Notes on a minibinder for a PadR family transcriptional regulator

The target is a PadR family transcriptional regulator from Archaea, and the binder is a minibinder of 65 residues.

Target sequence: MRGFLSFLILWLLNKKPMNGAELASEIEKRKGFRPNPGTIYPALKELTIKKVIIIKAGNGNRKIYTITPNGKEELEIAKAIFLKTFYDVISK

Starting binder sequence: DNDFDELFELFFRLLRNGRFIRLIAASTVRRSPRTIDRIRNFFSIFAGDEQAERFRRDIRRLRRQ

Co-folded model of the target and the binder:
């Protein structure tokens, strides 16, 4: 669960910078339910600590999250391993 | 859409499975040190630091064979 949430966050932020509420809305559109603050903000904190996203000063009090070049590389690695995993399953 | 989400959830669950970690280590053991480090970081980000450490141990073990 947390790993897929982290992947979705990176995938969404690769499209454009967002705050936590915008991310929760986009995840809700995809999954049919909105992640609660106790789920999404620990994931955002971990991604920030791992330097795959950064916080930019936004207008007002809202934090704007942005994917880093390291985050883009890790997103590409995630896509590559995912595809290889399921290619091997289908082929064998 | 929902079918892909189910595959993604299965995939991210597999990242914590020791047999799966060993499989990835075996298929990547001959890659460059930089690639190995990137895959270790991938496990750290999407599974956890324990899984990243298991991946590194498996790489070291396979290189000693």
């Amino acid at each position: 669960m947390r790993g897929f949430l982290s992947f979705l966050i990176l995938w969404l932020l690769n499209k454009k910078p967002m705050n936590g509420a915008e991310l929760a809305s986009e995840i809700e559109k995809r999954k049919g339910f909105r992640p609660n603050p106790g789920t999404i903000y620990p994931a955002l904190k971990e991604l920030t600590i791992k330097k795959v996203i950064i916080i930019k000063a936004g207008n007002g009090n809202r934090k704007i999250y942005t994917i880093t070049p390291n985050g883009k590389e890790e997103l590409e690695i995630a896509k590559a391993i995912f595809l290889k995993t399921f290619y091997d399953v289908i082929s064998k | 859409d929902n079918d892909f989400d189910e595959l993604f959830e299965l995939f991210f669950r597999l990242l914590r499975n020791g047999r799966f970690i060993r499989l990835i280590a075996a298929s990547t053991v001959r890659r460059s040190p930089r690639t190995i480090d990137r895959i270790r970081n991938f496990f750290s980000i999407f599974a956890g630091d324990e899984q990243a450490e298991r991946f590194r141990r498996d790489i070291r073990r396979l290189r000693r064979q």

Every structure and every outcome below was computed, and no laboratory measurement of affinity stands behind any of them.

The first mutant carried one change, F11I, in helix 1 of the binder. Predicted binding was reduced, so the starting sequence remained the working design. In that design, the binder's F11 lay against I81, F82 and F86 of the target, a greasy surface with two aromatic rings. Isoleucine is also greasy, but it is smaller and has no ring. The likely cost was a poorer fill of this aromatic patch, although the model gave no trustworthy placement for I11 from which to check that.

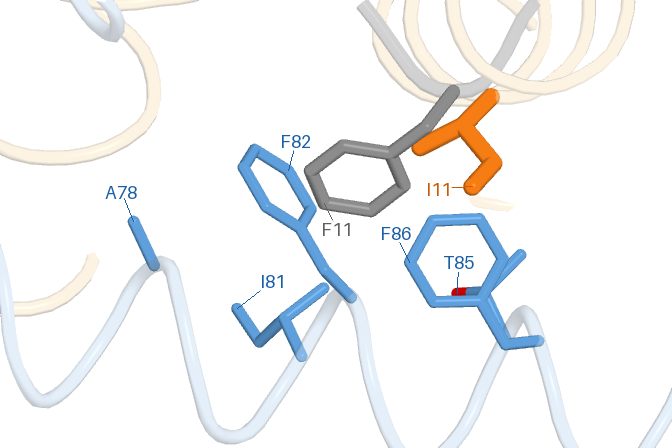
Close-up of F11I, with the old side chain in gray, the new one in orange and the target's residues, including I81, F82 and F86, in blue. Here and below, any dashes link polar atoms that lie close in one sampled model; a bond that most other predictions lack is treated as absent in the text.

The same binder position was changed again in the next mutant, this time to histidine: F11H. It was inferior to the working design by the score, and F11 was kept. Histidine has a ring, but a smaller and more polar one than phenylalanine. Against target residues I81, F82 and F86, that polarity probably counted against it. The new side chain's position was again uncertain, so its contacts could not be read. Taken with F11I, the result suggested that neither greasiness alone nor a ring alone was enough here.

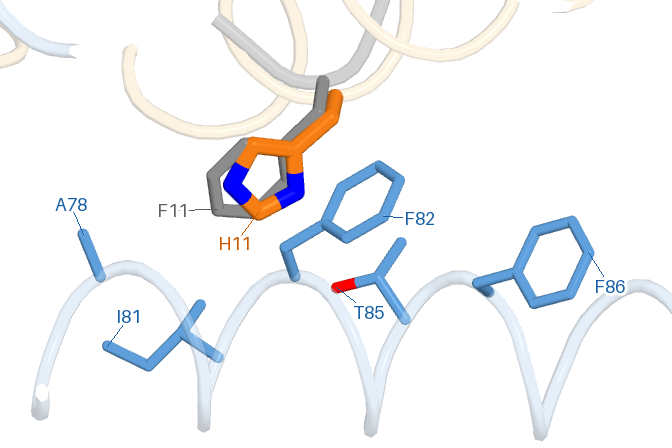
Close-up of F11H, with target residues I81, F82, T85 and F86 drawn.

F20W moved attention to helix 2 of the binder, exchanging one aromatic side chain for a larger one. The mutant was expected to be a weaker binder, and the working design kept F20. Before the change, F20 packed against a single target residue, T85. Tryptophan offers more surface, but it also needs more room, and a lack of space is a possible reason for the loss. With no dependable pose for W20, this stayed a guess.

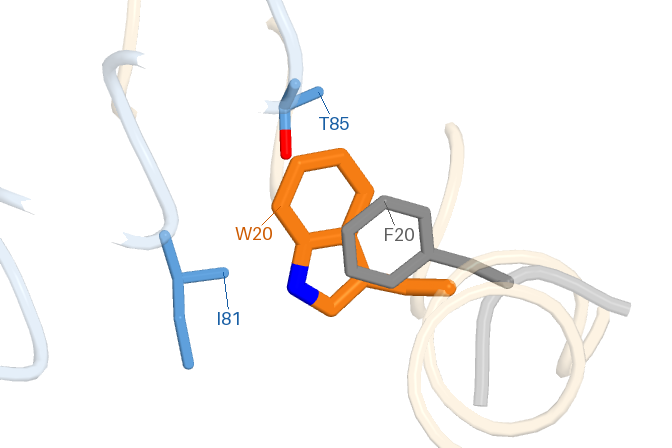
Close-up of F20W, laid onto the earlier design's pose, with target residues I81 and T85 drawn.

Three changes came together in the next mutant: L7K + E9Q + R38P. Computed binding went down, and none of the three was carried forward. In the working design, the binder's L7 rested on F82 and F86 of the target. E9 touched the target's F4 and formed a salt bridge with its K31, and R38 in helix 3 paired with the target's E73 while packing on I77. The mutant placed a charged lysine where a greasy side chain had met two aromatic rings, and it removed the charges at positions 9 and 38 that had faced opposite charges on the target. Any of these could have hurt. The three were not tested apart, and none of the new side chains was placed with confidence, so the blame could not be divided.

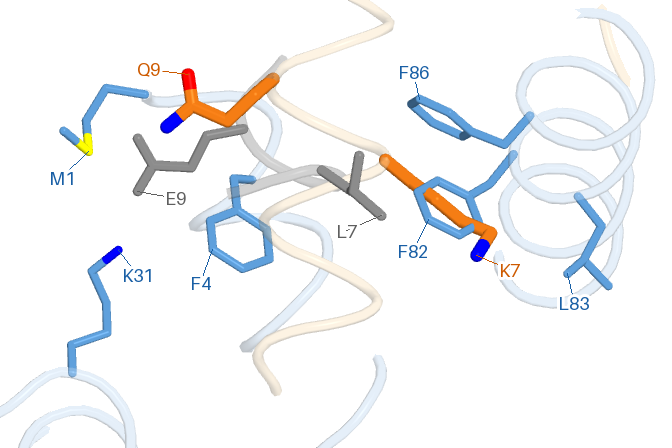
Close-up of L7K and E9Q, laid onto the earlier design's pose, with target residues F4, K31, F82 and F86 among those drawn.

The next mutant also joined three changes: F8L + R38K + I39V, the first in helix 1 of the binder and the other two in helix 3. Predicted binding was improved by a large margin, and all three changes entered the working design. The contacts themselves changed little. L8 met the same target residues as F8 had, namely F4, F7 and F82. K38 kept both the salt bridge with the target's E73 and the packing on I77, as might be expected when one positively charged side chain replaces another. V39, like I39 before it, only grazed I81. One contact was new: the binder's own F4 now packed on the target's F82. These small differences did not account for so large a gain, and no single change could claim it.

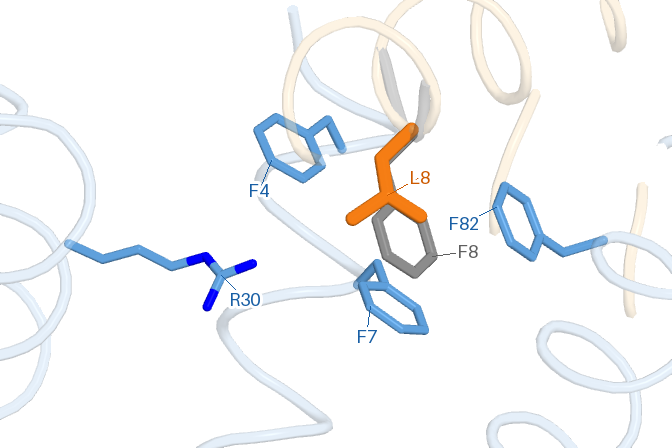
Close-up of F8L, with target residues F4, F7, R30 and F82 drawn.

F42R followed, in helix 3 of the binder. The mutant was far inferior by the score, and the working design kept F42. That phenylalanine packed on I77, A78 and I81 of the target, while its backbone made a hydrogen bond to E74. Arginine could in principle have been drawn to the acidic residues nearby, E73 and E74. The side chain's neighbors, however, were greasy, and a long charged group probably suited them badly. The model did not settle on a position for R42, so whether the backbone hydrogen bond survived was unknown.

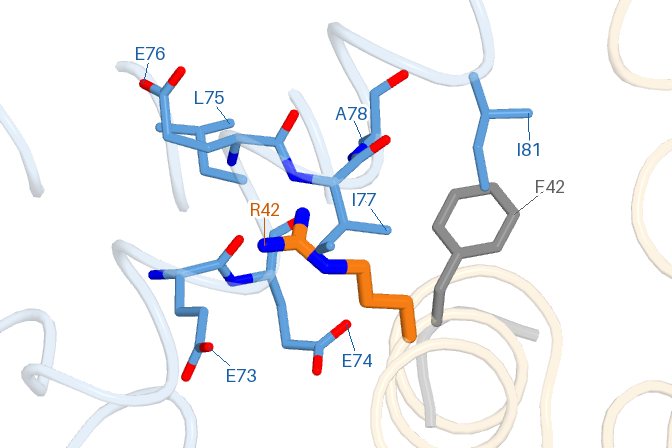
Close-up of F42R, laid onto the earlier design's pose, with target residues E73, E74, I77, A78 and I81 among those drawn.

R34P was also a change in helix 3 of the binder, at a residue with no lasting contact to the target. Computed binding went down sharply, and R34 stayed. The interface offered no direct explanation, since there was no steady contact to lose. Proline cannot supply the usual backbone hydrogen bond within a helix, so the change may have disturbed the binder's own fold. The loss of a positive charge in the neighborhood of the target's E73 could not be ruled out either.

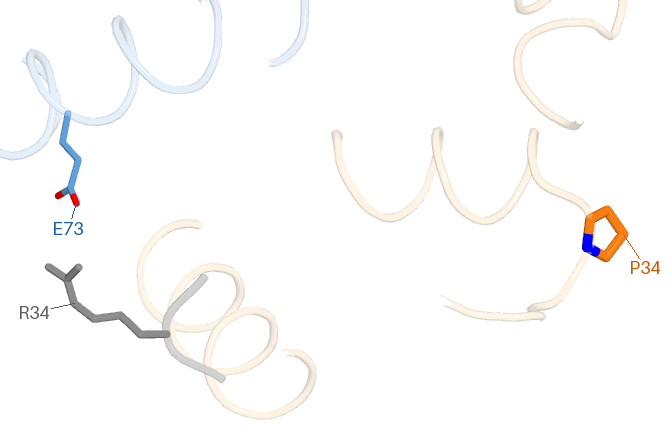
Close-up of R34P, laid onto the earlier design's pose, with the target's E73 drawn.

F20I returned to the position in helix 2 where tryptophan had been tried. This mutant was expected to be a much weaker binder, and F20 was retained once more. Here the new contacts could be read. I20 packed on the target's F86 instead of T85, and the whole binder shifted. The binder's R16 came to rest on the target's K31, two positive side chains together. F46 gained T85 but gave up F7, and L7 lost F86. The smaller, ringless side chain probably did not hold the binder in its earlier position, and the rearranged contacts were predicted to be a poor exchange.

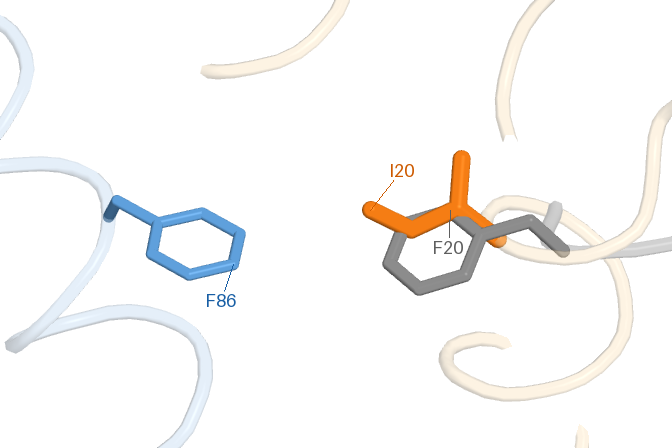
Close-up of F20I, with the old binder laid onto the new pose and the target's F86 drawn.

Another triple mutant combined E9W + R34N + F46V. Predicted binding was greatly reduced, and the working design was left as it was. E9 had packed on F4 and paired with K31 of the target, R34 had no steady contact, and F46 in helix 3 had packed on S6, F7, L10 and A78. The mutant therefore lost a negative charge facing a lysine, and it shrank a side chain that had touched four target residues. The smaller valine was a plausible weak point, but the changes were never separated in this mutant, and the new side chains could not be placed reliably.

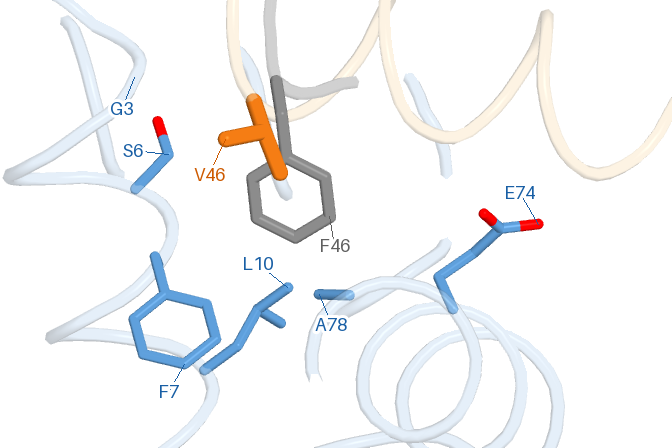
Close-up of F46V, with target residues S6, F7, L10 and A78 among those drawn.

Position 46 was changed again, in company, in R13Q + F46Q + D49M. The result was far inferior by the score, and nothing was carried forward. R13 in helix 1 had made only a glancing contact with the target's M1. F46 had the four-residue packing just described, and D49 in helix 4 had formed a salt bridge with the target's K50. Glutamine is polar where phenylalanine had met mostly greasy neighbors, and methionine cannot pair with a lysine's charge. Both were likely costs, but their shares were unknown, and the model was unsure of all three new side chains.

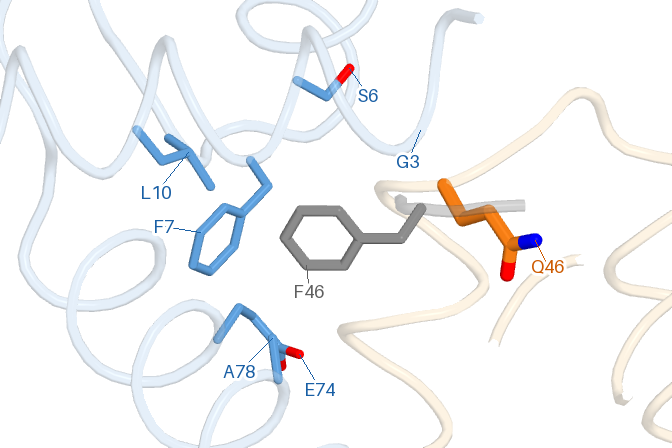
Close-up of F46Q, laid onto the earlier design's pose, with target residues S6, F7, L10 and A78 among those drawn.

L7A + F11L + F12I trimmed three greasy side chains along helix 1 of the binder. The mutant was expected to be a far weaker binder, and the working design kept all three originals. L7 had packed on F82 and F86 of the target, F11 on I81, F82, T85 and F86, and F12 on M1, G3, F4 and F7. Every replacement stayed nonpolar, so greasiness was not what had been given up. The common loss was size, together with two aromatic rings, and that probably left the target's phenylalanines less well covered. How much each position contributed could not be told.

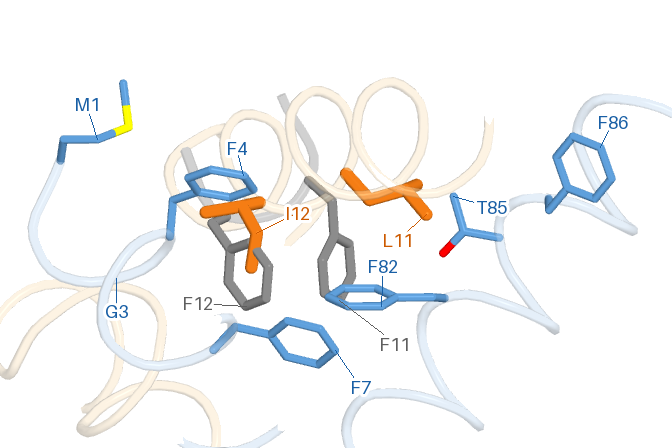
Close-up of F12I and F11L, with target residues F4, F7, F82 and F86 among those drawn.

I24S was a single change in helix 2 of the binder. Predicted binding was reduced by a wide margin, and I24 remained. This residue had barely met the target, with only a light touch on I81, so the lost contact seemed too small to explain the size of the drop. Serine is smaller and polar, and it may have weakened greasy packing within the binder itself. That was an inference, since S24 had no confident placement.

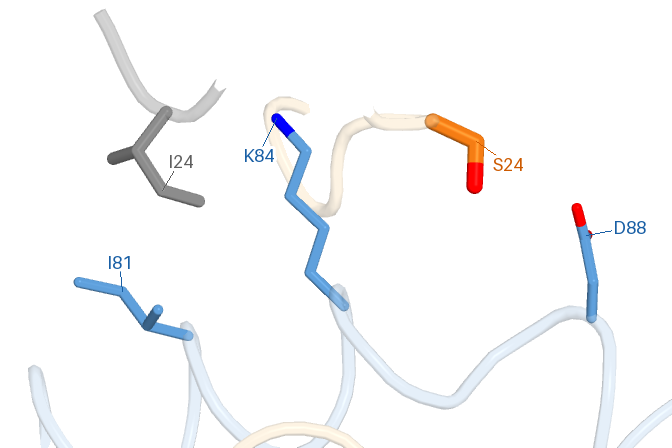
Close-up of I24S, laid onto the earlier design's pose, with target residues I81, K84 and D88 drawn.

L8I tested a close relative of the leucine already in the working design. Computed binding went down, though less severely than in several other mutants, and L8 was kept. Leucine had packed on F4, F7 and F82 of the target. Isoleucine kept F4 and F82 but lost F7. The two side chains have the same number of atoms and differ in where they branch, so shape rather than greasiness probably made the difference.

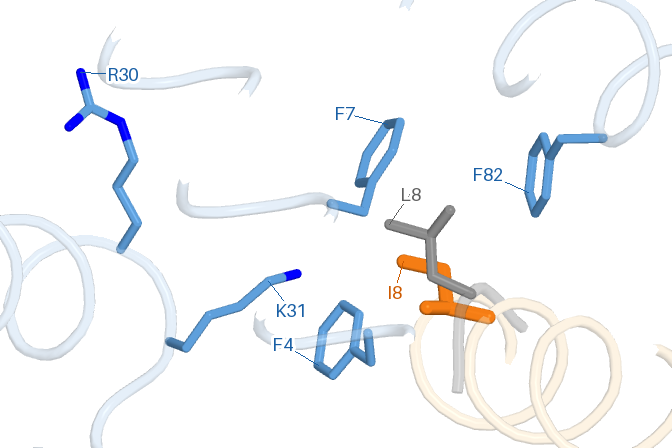
Close-up of L8I, with target residues F4, F7 and F82 among those drawn.

F12N placed a small polar side chain in helix 1 of the binder. This mutant was far inferior by the score, and F12 stayed in the working design. The phenylalanine had packed on M1, G3, F4 and F7 of the target. Asparagine is smaller, polar and without an aromatic ring, and it probably could not replace that greasy contact. Its own contacts remained unclear. Unlike the earlier triple mutant that included F12I, this one tested position 12 alone.

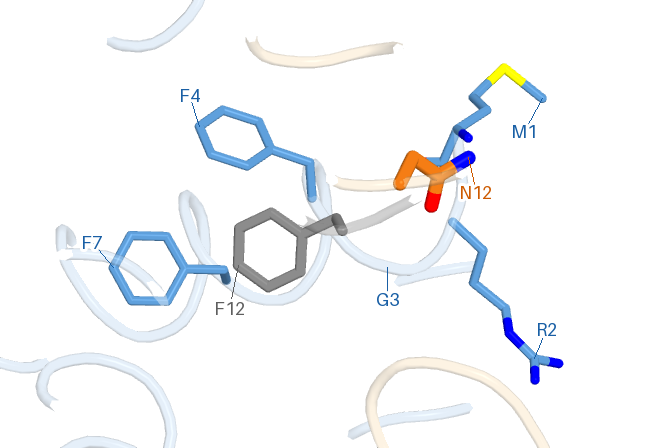
Close-up of F12N, with target residues M1, G3, F4 and F7 among those drawn.

F46L gave position 46 in helix 3 a test of its own. The mutant was expected to be a much weaker binder, and F46 was retained. Leucine is greasy and not especially small, yet it did not serve in place of the phenylalanine that packed on S6, F7, L10 and A78 of the target. The likely reason was the loss of the broad aromatic ring. That reading also fitted the mutants containing F46V and F46Q, though other changes had accompanied those two.

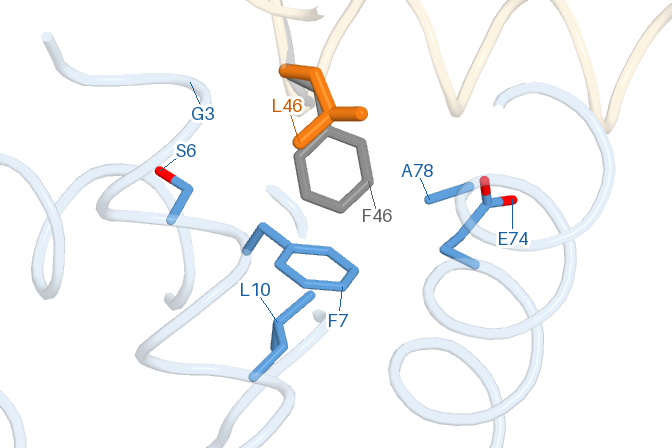
Close-up of F46L, laid onto the earlier design's pose, with target residues S6, F7, L10 and A78 among those drawn.

L7M + F12M + S27A put two methionines in helix 1 of the binder and an alanine in helix 2. Predicted binding was strongly reduced, and the working design did not change. L7 had packed on F82 and F86 of the target, F12 had packed on M1, G3, F4 and F7, and S27 had no steady contact. Methionine is greasy but flexible and ringless, so it was probably a poor substitute for F12 at least. The mutant did not show whether L7M or S27A did any harm.

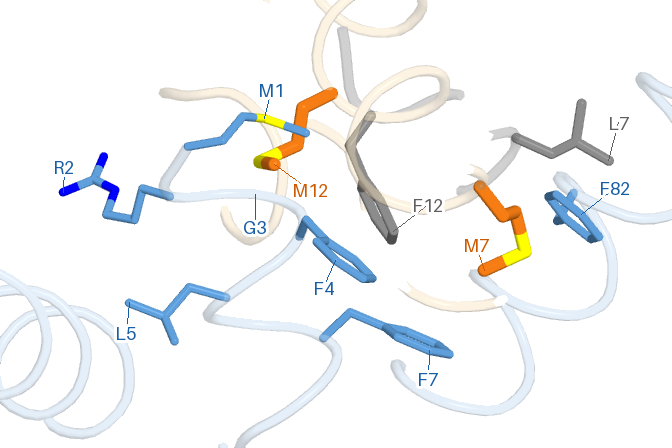
Close-up of F12M and L7M, laid onto the earlier design's pose, with target residues F4, F7 and F82 among those drawn.

S27D changed that same serine in helix 2 to a negatively charged residue. Predicted binding was improved by a large margin, and D27 joined the working design. S27 had made no lasting contact with the target, whereas D27 formed a salt bridge with its K84. Two further contacts appeared: the binder's L10 packed on F86, and K38 made a hydrogen bond to N70. The new pairing of opposite charges was the most direct explanation, though the other gains may have contributed.

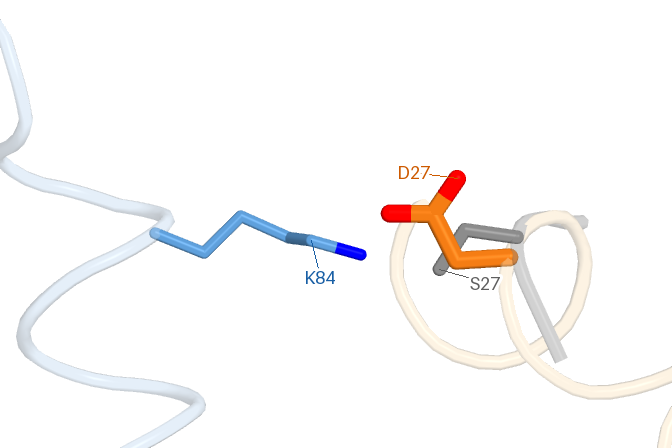
Close-up of S27D, with the target's K84 drawn.

The best design overall was this last one, with F8L, R38K, I39V and S27D all in place. It was predicted to bind far better than the starting sequence.

Final binder sequence: DNDFDELLELFFRLLRNGRFIRLIAADTVRRSPRTIDKVRNFFSIFAGDEQAERFRRDIRRLRRQ

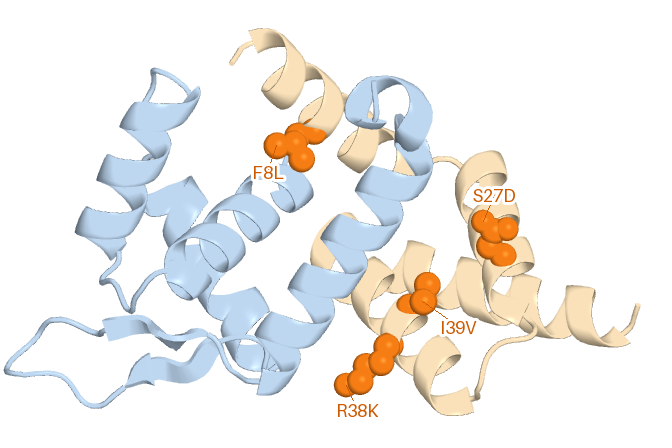
The whole final complex, with the target in pale blue, the binder in pale orange and the side chains that differ from the start as orange spheres.

What did the predictions favor against this target? First, large aromatic side chains on its greasy helical surface. The binder's F11 served I81, F82 and F86, F12 served G3, F4 and F7, F42 served I77, A78 and I81, and F46 served S6, F7, L10 and A78. Every replacement tried at these four positions came out worse. Single changes showed this at each of them, while the evidence from the combined mutants was less direct. F20, beside T85, was also best left alone, since both a larger and a smaller side chain lowered predicted binding.

Second, leucine suited position 8, where it met F4 and F82. Isoleucine was worse there, and the benefit of leucine over phenylalanine was not isolated. Leucine at position 7 also belonged to the best design, but its replacements were tried only alongside other changes.

Third, charges were favored where the target offered an opposite partner. D27 facing K84 had the clearest support. A positive side chain at position 38 suited E73, and D5 with R30 and D49 with K50 followed the same pattern, although D5 was never varied and D49 only in company. The final model also paired R34 with E73, one more reason to leave that arginine in place.

The predictions advised against putting polar or charged side chains into the greasy patches, trimming the phenylalanines, and placing proline at position 34. They also advised caution at residues with little contact: I24S and R34P were both costly, while S27D was a large gain. A position that seems idle at the interface may still support the binder's fold, or may lie within reach of a useful charge.